# Nanobody design against ribosomal protein bS20

The surface that the binder covers lies in the C-terminal half of bS20, a largely helical, lysine- and arginine-rich protein of the small ribosomal subunit, here from a bacterium of the candidate phyla. The binder is a 124-residue nanobody. All structures are computed, and every statement about binding comes from a prediction, not a measurement.

Target sequence: MPNKRAAMKDLRQSKKRQARNIKMQTHVKHSYKDIQTLLRMGKTGEATQALLAFQKTADKAARGKSVHRNKANRMKSRLMKRLAGA

Starting nanobody: QVQLQQSGGGLVQAGGSLRLSCAASGRTSSIILTGWFRQAPGKEREFVGGIKARSGKLTYADSVRGRFTISRDDAKATVYLQMNSLKPEDTAVYYCATLVPGRSGGSLYLLKIWGQGTQVTVSS

Residues are numbered sequentially along each chain, not by an antibody scheme. Substitutions are always in the binder, and each candidate is built from the best design so far.

1. K57R exchanges one basic residue for another in CDR2. The starting design has no reliably placed complex, so K57 has no known partner. The variant is predicted to be about as good a binder as the start. R57 makes no consistent contact with the target, which may be why the exchange matters little. It is not kept.

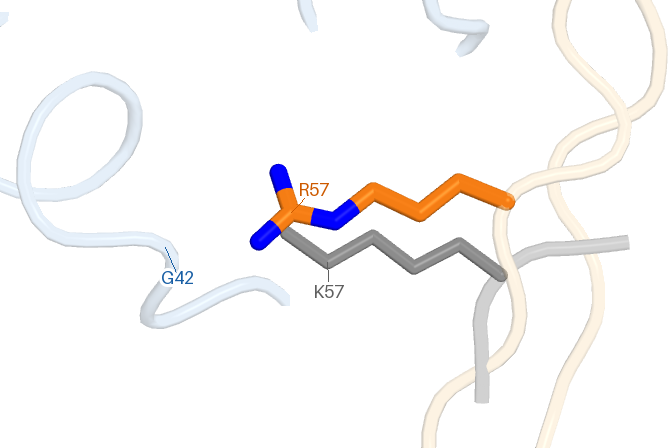
The K57R site near target G42, with the old side chain in gray, the new one in orange and target residues in blue. Only one of the repeated predictions is pictured each time, with dashes for its possible hydrogen bonds; the text follows the consensus of the predictions, so the two can differ.

2. L99R, G106A, S107L and Y109T change CDR3 at four positions, none with established contacts. Against the starting design, the prediction comes out worse. The complex remains uncertain, so contacts cannot explain the decline, and all four are dropped.

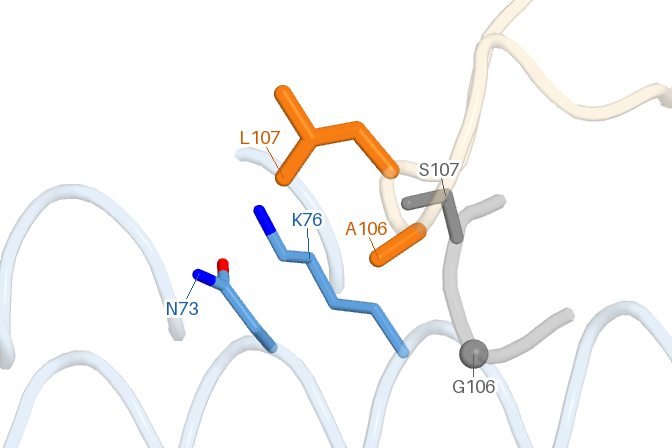
S107L and G106A near target N73 and K76, with the old binder laid onto the new pose.

3. L108M puts a more flexible hydrophobic side chain in CDR3, where L108 has no assignable partner. The predicted verdict on binding is neutral. The model still cannot settle on a placement, and the starting design remains the best so far.

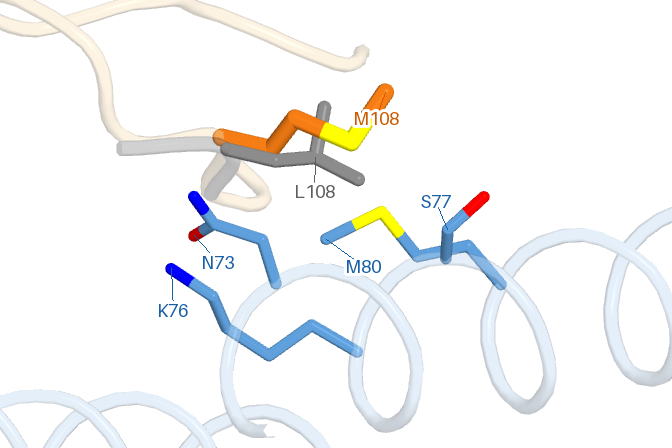
L108M with target N73, K76, S77 and M80.

4. L110F replaces another CDR3 leucine of unknown contacts, this time with an aromatic residue. Per the model, it probably enhances recognition of the target, and by a large margin. A defined complex appears, with F110 lying against target L51, Q55, K76 and M80 and making a backbone hydrogen bond to Q55. These residues come from two helices, so the broad ring plausibly anchors the loop by spanning a largely nonpolar patch between them. L110F is carried forward.

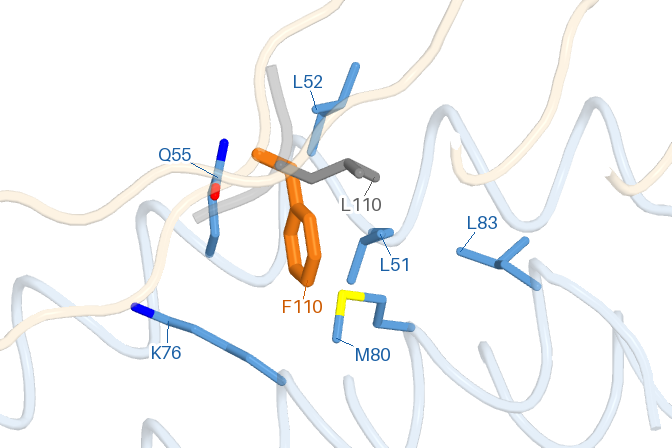
L110F with target L51, L52, Q55, K76, M80 and L83.

5. L108P alters a CDR3 leucine that now rests against target K76 and S77 and makes backbone hydrogen bonds to N73 and K76. The mutant should bind less avidly than the best design so far, according to the prediction. P108 touches target N73 and keeps the bond to K76, but gives up the bond to N73 and the contact with S77. Elsewhere, binder S107 gains a hydrogen bond to target N73, while binder I32 and K52 lose their packing against target L83. Proline is short and has no backbone NH, and in this setting it may seat the loop less well. It is not adopted here.

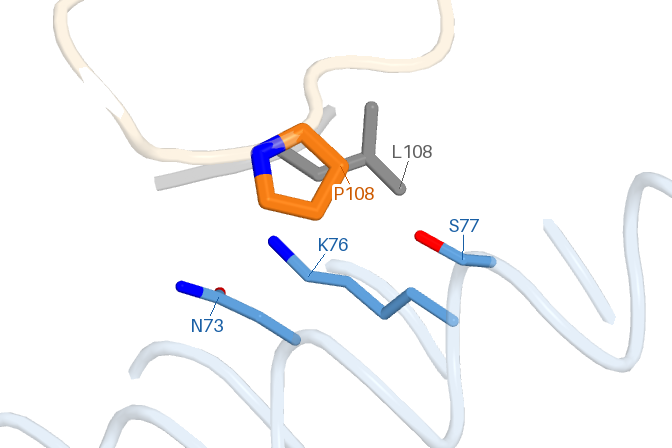
L108P with target N73, K76 and S77.

6. Y109T shrinks a CDR3 tyrosine that only grazes target Q55. Judged against the best design so far, it confers diminished predicted binding. T109 brushes target Q55 and D59, so the contacts offer little explanation. The tyrosine might support the shape of the loop next to F110, and it stays.

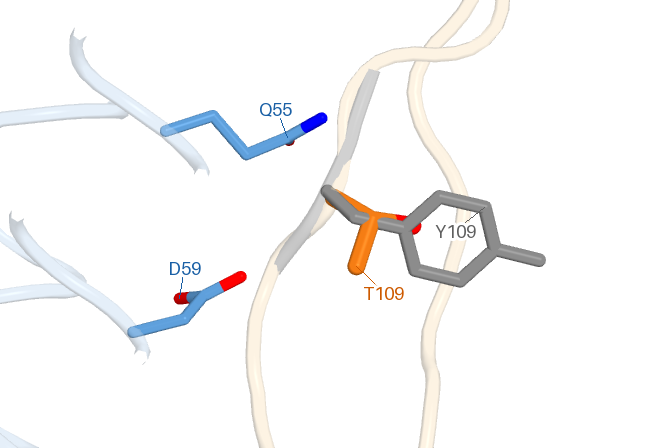
Y109T with target Q55 and D59.

7. R54N changes a CDR2 arginine that lies against target A84 and shares a backbone-to-backbone hydrogen bond with it. The variant is predicted to be a far worse binder than the best design so far. N54 keeps both interactions, so the contacts do not account for the loss. One possibility is that a long, positive side chain suits the partial negative charge at the end of the target helix and the nearby C-terminus. R54 is retained.

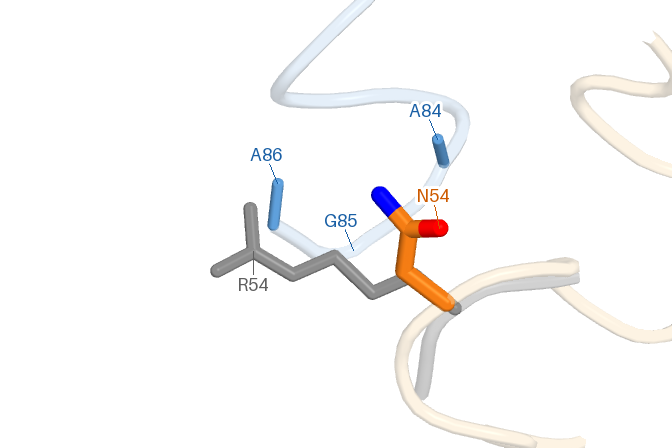
R54N with target A84, G85 and A86.

8. L33A, T59L, G106S and F110I reach across all three loops. Binder L33 sits against target L83, binder T59 lightly touches target G42 and T44, G106 makes a backbone hydrogen bond to target N73, and F110 spans the two helices. The computed comparison is far worse. The complex can no longer be placed with confidence. Loss of the ring at 110 is a likely contributor, given candidate 4, but the four effects cannot be separated. None is kept.

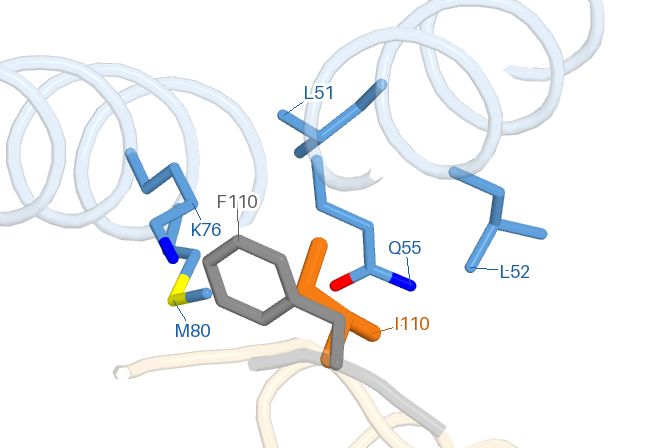
F110I with target L51, L52, Q55, K76 and M80.

9. L108P and Y109T are combined, replacing the leucine beside target N73, K76 and S77 and the tyrosine at the edge of target Q55. The predicted verdict is unfavorable, as it is for each alone. P108 again keeps only the K76 hydrogen bond, and T109 forms one to target Q55. Binder K52 moves a hydrogen bond from the backbone of target R82 to that of L83 and loses contact with A84 and G85. The new bond at 109 apparently does not make up for what is lost, and the pair is discarded.

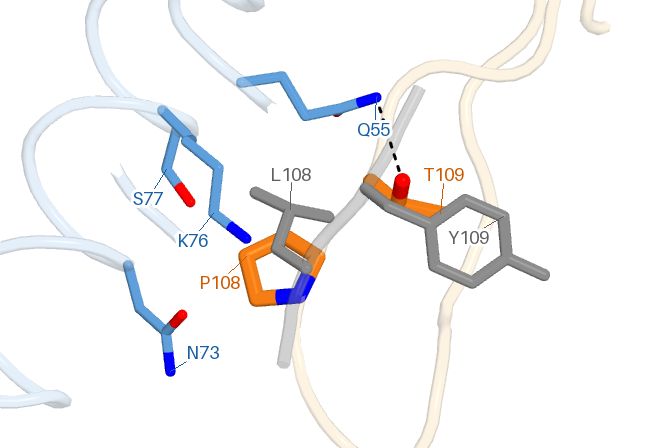
L108P and Y109T with target Q55, N73, K76 and S77.

10. S55T and P101F enlarge one residue each in CDR2 and CDR3. S55 touches target G85 and shares a backbone hydrogen bond with A84, while P101 rests on target M80. Per the model, the pair probably improves recognition. T55 stays against G85 without the hydrogen bond, and F101 stays on M80. Binder L108 now reaches M80 as well, and G106 loses its bond to target N73. Fuller nonpolar cover of the methionine is a reasonable explanation, though neither substitution is tested alone. Both are carried forward.

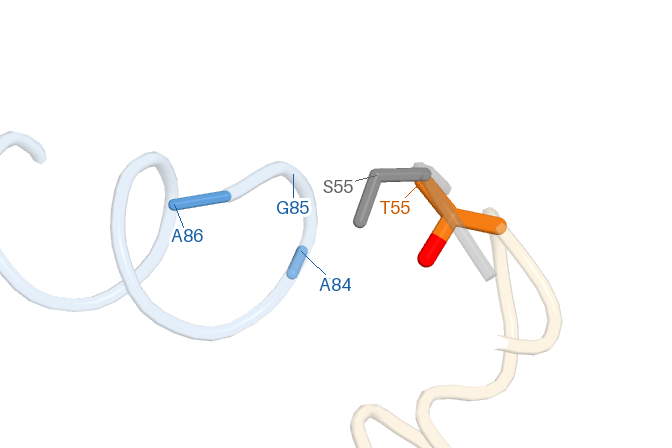
S55T with target A84, G85 and A86.

11. I32V, T55S, F101R and F110L come next. I32 in CDR1 contacts target M80, L83 and A84, T55 touches target G85, and both phenylalanines lie against target M80, with F110 also covering L51, Q55 and K76. The mutant is expected to bind far less avidly than the best design so far. V32 no longer reaches M80, R101 hardly meets it, and L110 picks up target L52 but loses K76. Binder K112 also loses its contacts with target Q49 and L52. The backbone bonds from S55 and G106 return, but thinner hydrophobic packing around M80 probably outweighs them. The set is rejected.

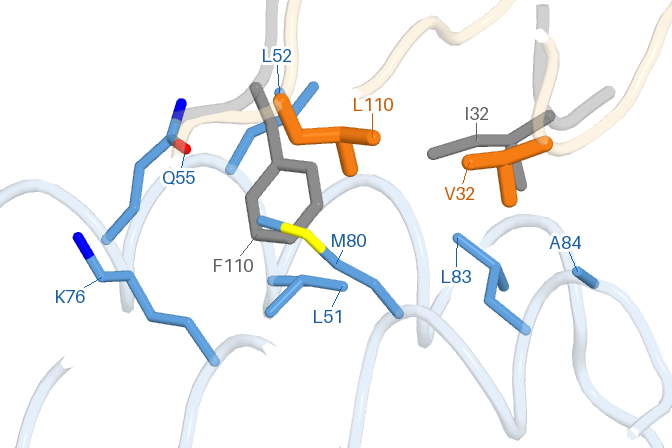
F110L and I32V with target L51, L52, Q55, K76, M80, L83 and A84.

12. K112Q removes the charge from a CDR3 residue that hydrogen-bonds to target Q49 and leans on target L52. Judged against the best design so far, it confers improved predicted binding. Q112 keeps both interactions, and binder L99 gains contact with target L51. A neutral side chain may be easier to accommodate beside a leucine on a positively charged protein. K112Q is carried forward.

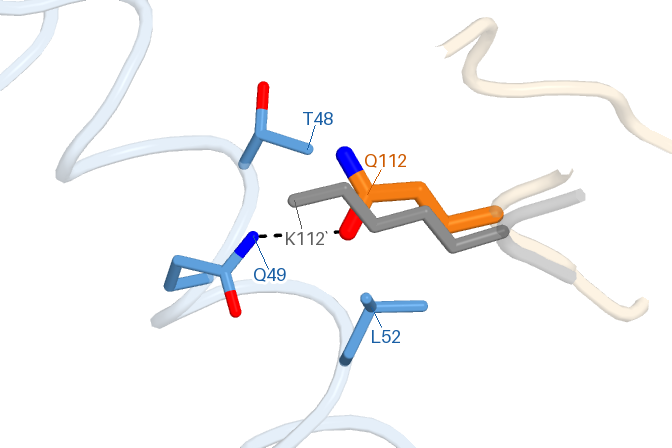
K112Q with target T48, Q49 and L52.

13. K52F, R103T, L108P and Q112L change CDR2 and CDR3 together. Binder K52 hydrogen-bonds to the backbone of target R82 and G85 and touches L83, A84 and G85, while R103 has no persistent partner. L108 contacts target N73, K76, S77 and M80, and Q112 contacts target Q49 and L52. The variant is predicted to be a better binder than the best design so far. F52 lies against target T44, L83 and A86, and L112 against T48 and L52. T103 remains unengaged, and P108 touches target N73 and K76, keeping the backbone bond to K76. Binder F110 extends to target L79 and L83 and framework F47 meets target T44, although I32 and L33 lose some packing. Wider nonpolar contact and two fewer positive charges could explain the gain. Proline at 108 is unfavorable alone in an earlier design, so it may be either tolerated here or offset by the others. All four are carried forward.

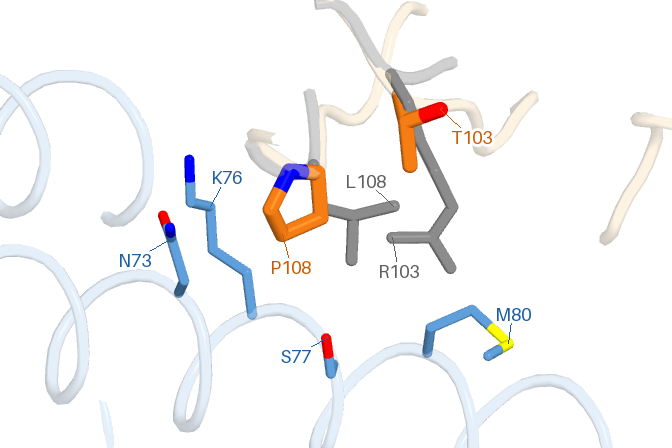
L108P and R103T with target N73, K76, S77 and M80.

14. F52S, T59P, S107F and F110Q are applied together. Binder F52 covers target T44, L83 and A86, binder T59 hydrogen-bonds to T44, and S107 skims target N73. F110 contacts target L51, Q55, K76, L79, M80 and L83. The prediction comes out far worse, and no dependable complex remains. Replacing two interface rings with polar side chains probably removes much of the hydrophobic hold, although the other substitutions may contribute. None is kept.

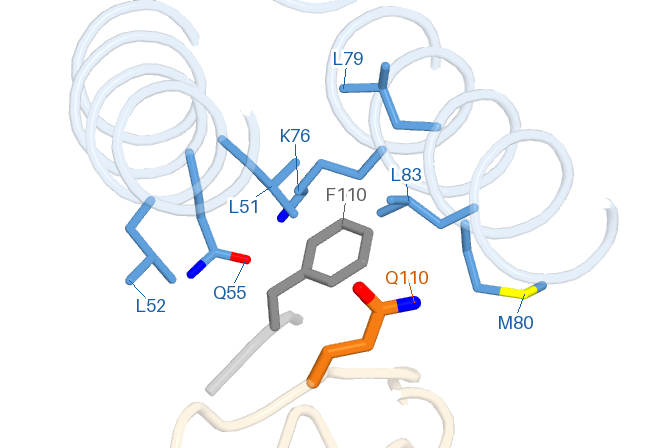
F110Q with target L51, L52, Q55, K76, L79, M80 and L83, with the variant laid onto the earlier design's pose.

15. F101D and P108W replace the ring on target M80 and the proline against target N73 and K76. The predicted verdict on binding is unfavorable. D101 still touches M80, and W108 keeps the proline's contacts while adding target S77 and M80. Binder Y109 settles against target Q55, and T55 loses target G85. A carboxylate beside methionine may cost more than the extra packing returns, but the tryptophan could also be responsible. Both are dropped.

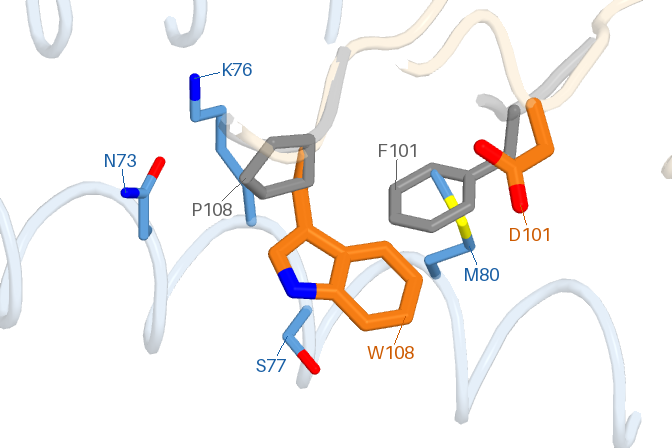
P108W and F101D with target N73, K76, S77 and M80.

16. R54K, F101N, F110L and L112Q alter the arginine bonded to the backbone of target A84, the ring on target M80, the ring between the helices and the leucine on target T48 and L52. Per the model, they probably impair recognition severely. K54 and N101 keep only slight contact with their partners, and Q112 loses T48. L110 gains target L52 but loses K76, L79 and L83, and binder F47 leaves target T44 and G45. A few new contacts form, including a hydrogen bond from binder S107 to target N73, but the interface seems to loosen in several places at once. The set is not kept.

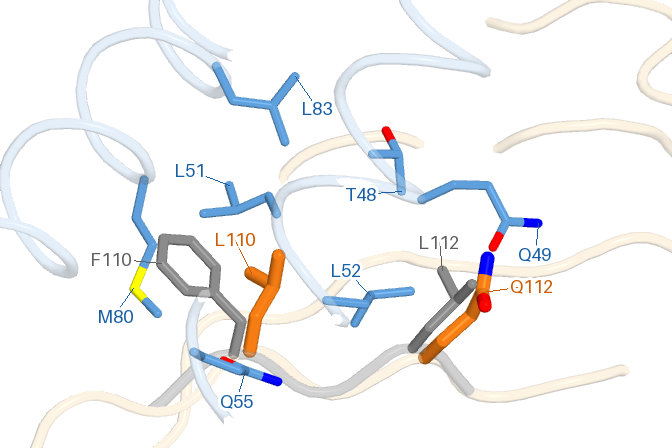
F110L and L112Q with target T48, Q49, L51, L52, Q55, M80 and L83.

17. R54K, S107G, P108L and F110L change the arginine at target A84, the serine skimming target N73, the proline at target N73 and K76, and the ring between the helices. The mutant is expected to bind far less avidly than the best design so far. K54 and G107 have no lasting contacts, and L108 shifts to target S77 and M80, losing the backbone bond to K76. L110 retains only target L51, M80 and the backbone bond to Q55. The result is consistent with a need for F110 and R54, without isolating either, and the set is discarded.

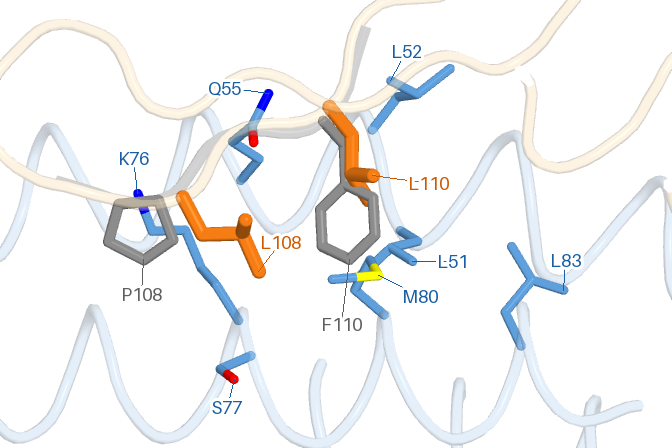
F110L and P108L with target L51, L52, Q55, K76, S77, M80 and L83.

The best design overall is candidate 13, which has a confidently modelled interface and is predicted to bind far better than the start. It carries K52F, S55T, P101F, R103T, L108P, L110F and K112L.

Final nanobody: QVQLQQSGGGLVQAGGSLRLSCAASGRTSSIILTGWFRQAPGKEREFVGGIFARTGKLTYADSVRGRFTISRDDAKATVYLQMNSLKPEDTAVYYCATLVFGTSGGSPYFLLIWGQGTQVTVSS

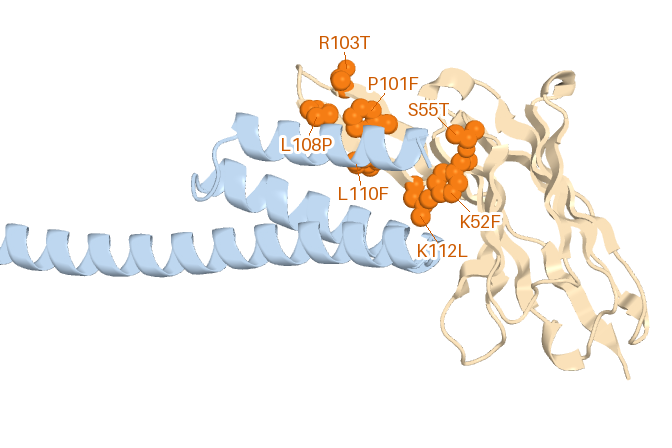
The whole final complex, with the target in pale blue, the binder in pale orange and side chains that differ from the start as orange spheres.

Against this target, the predictions favor hydrophobic cover of the patch formed by target L51, L79, M80 and L83. Phenylalanine at binder position 110 has the strongest support: it brings a large predicted gain alone, and every candidate that replaces it with leucine, isoleucine or glutamine, always alongside other substitutions, fares far worse. Rings at binder 101, on target M80, and binder 52, against target T44, L83 and A86, also belong to the favored design, though their evidence comes only from combinations.

Around that core, the predictions favor an uncharged residue at binder 112 beside target L52, arginine at 54 near target A84, and tyrosine over threonine at 109. Binder 108 makes a backbone hydrogen bond to target K76 in the favored design, but the merit of proline there may depend on the surrounding substitutions. They argue against smaller or polar replacements for the interface rings, and against assuming that an added hydrogen bond will compensate for lost nonpolar contact.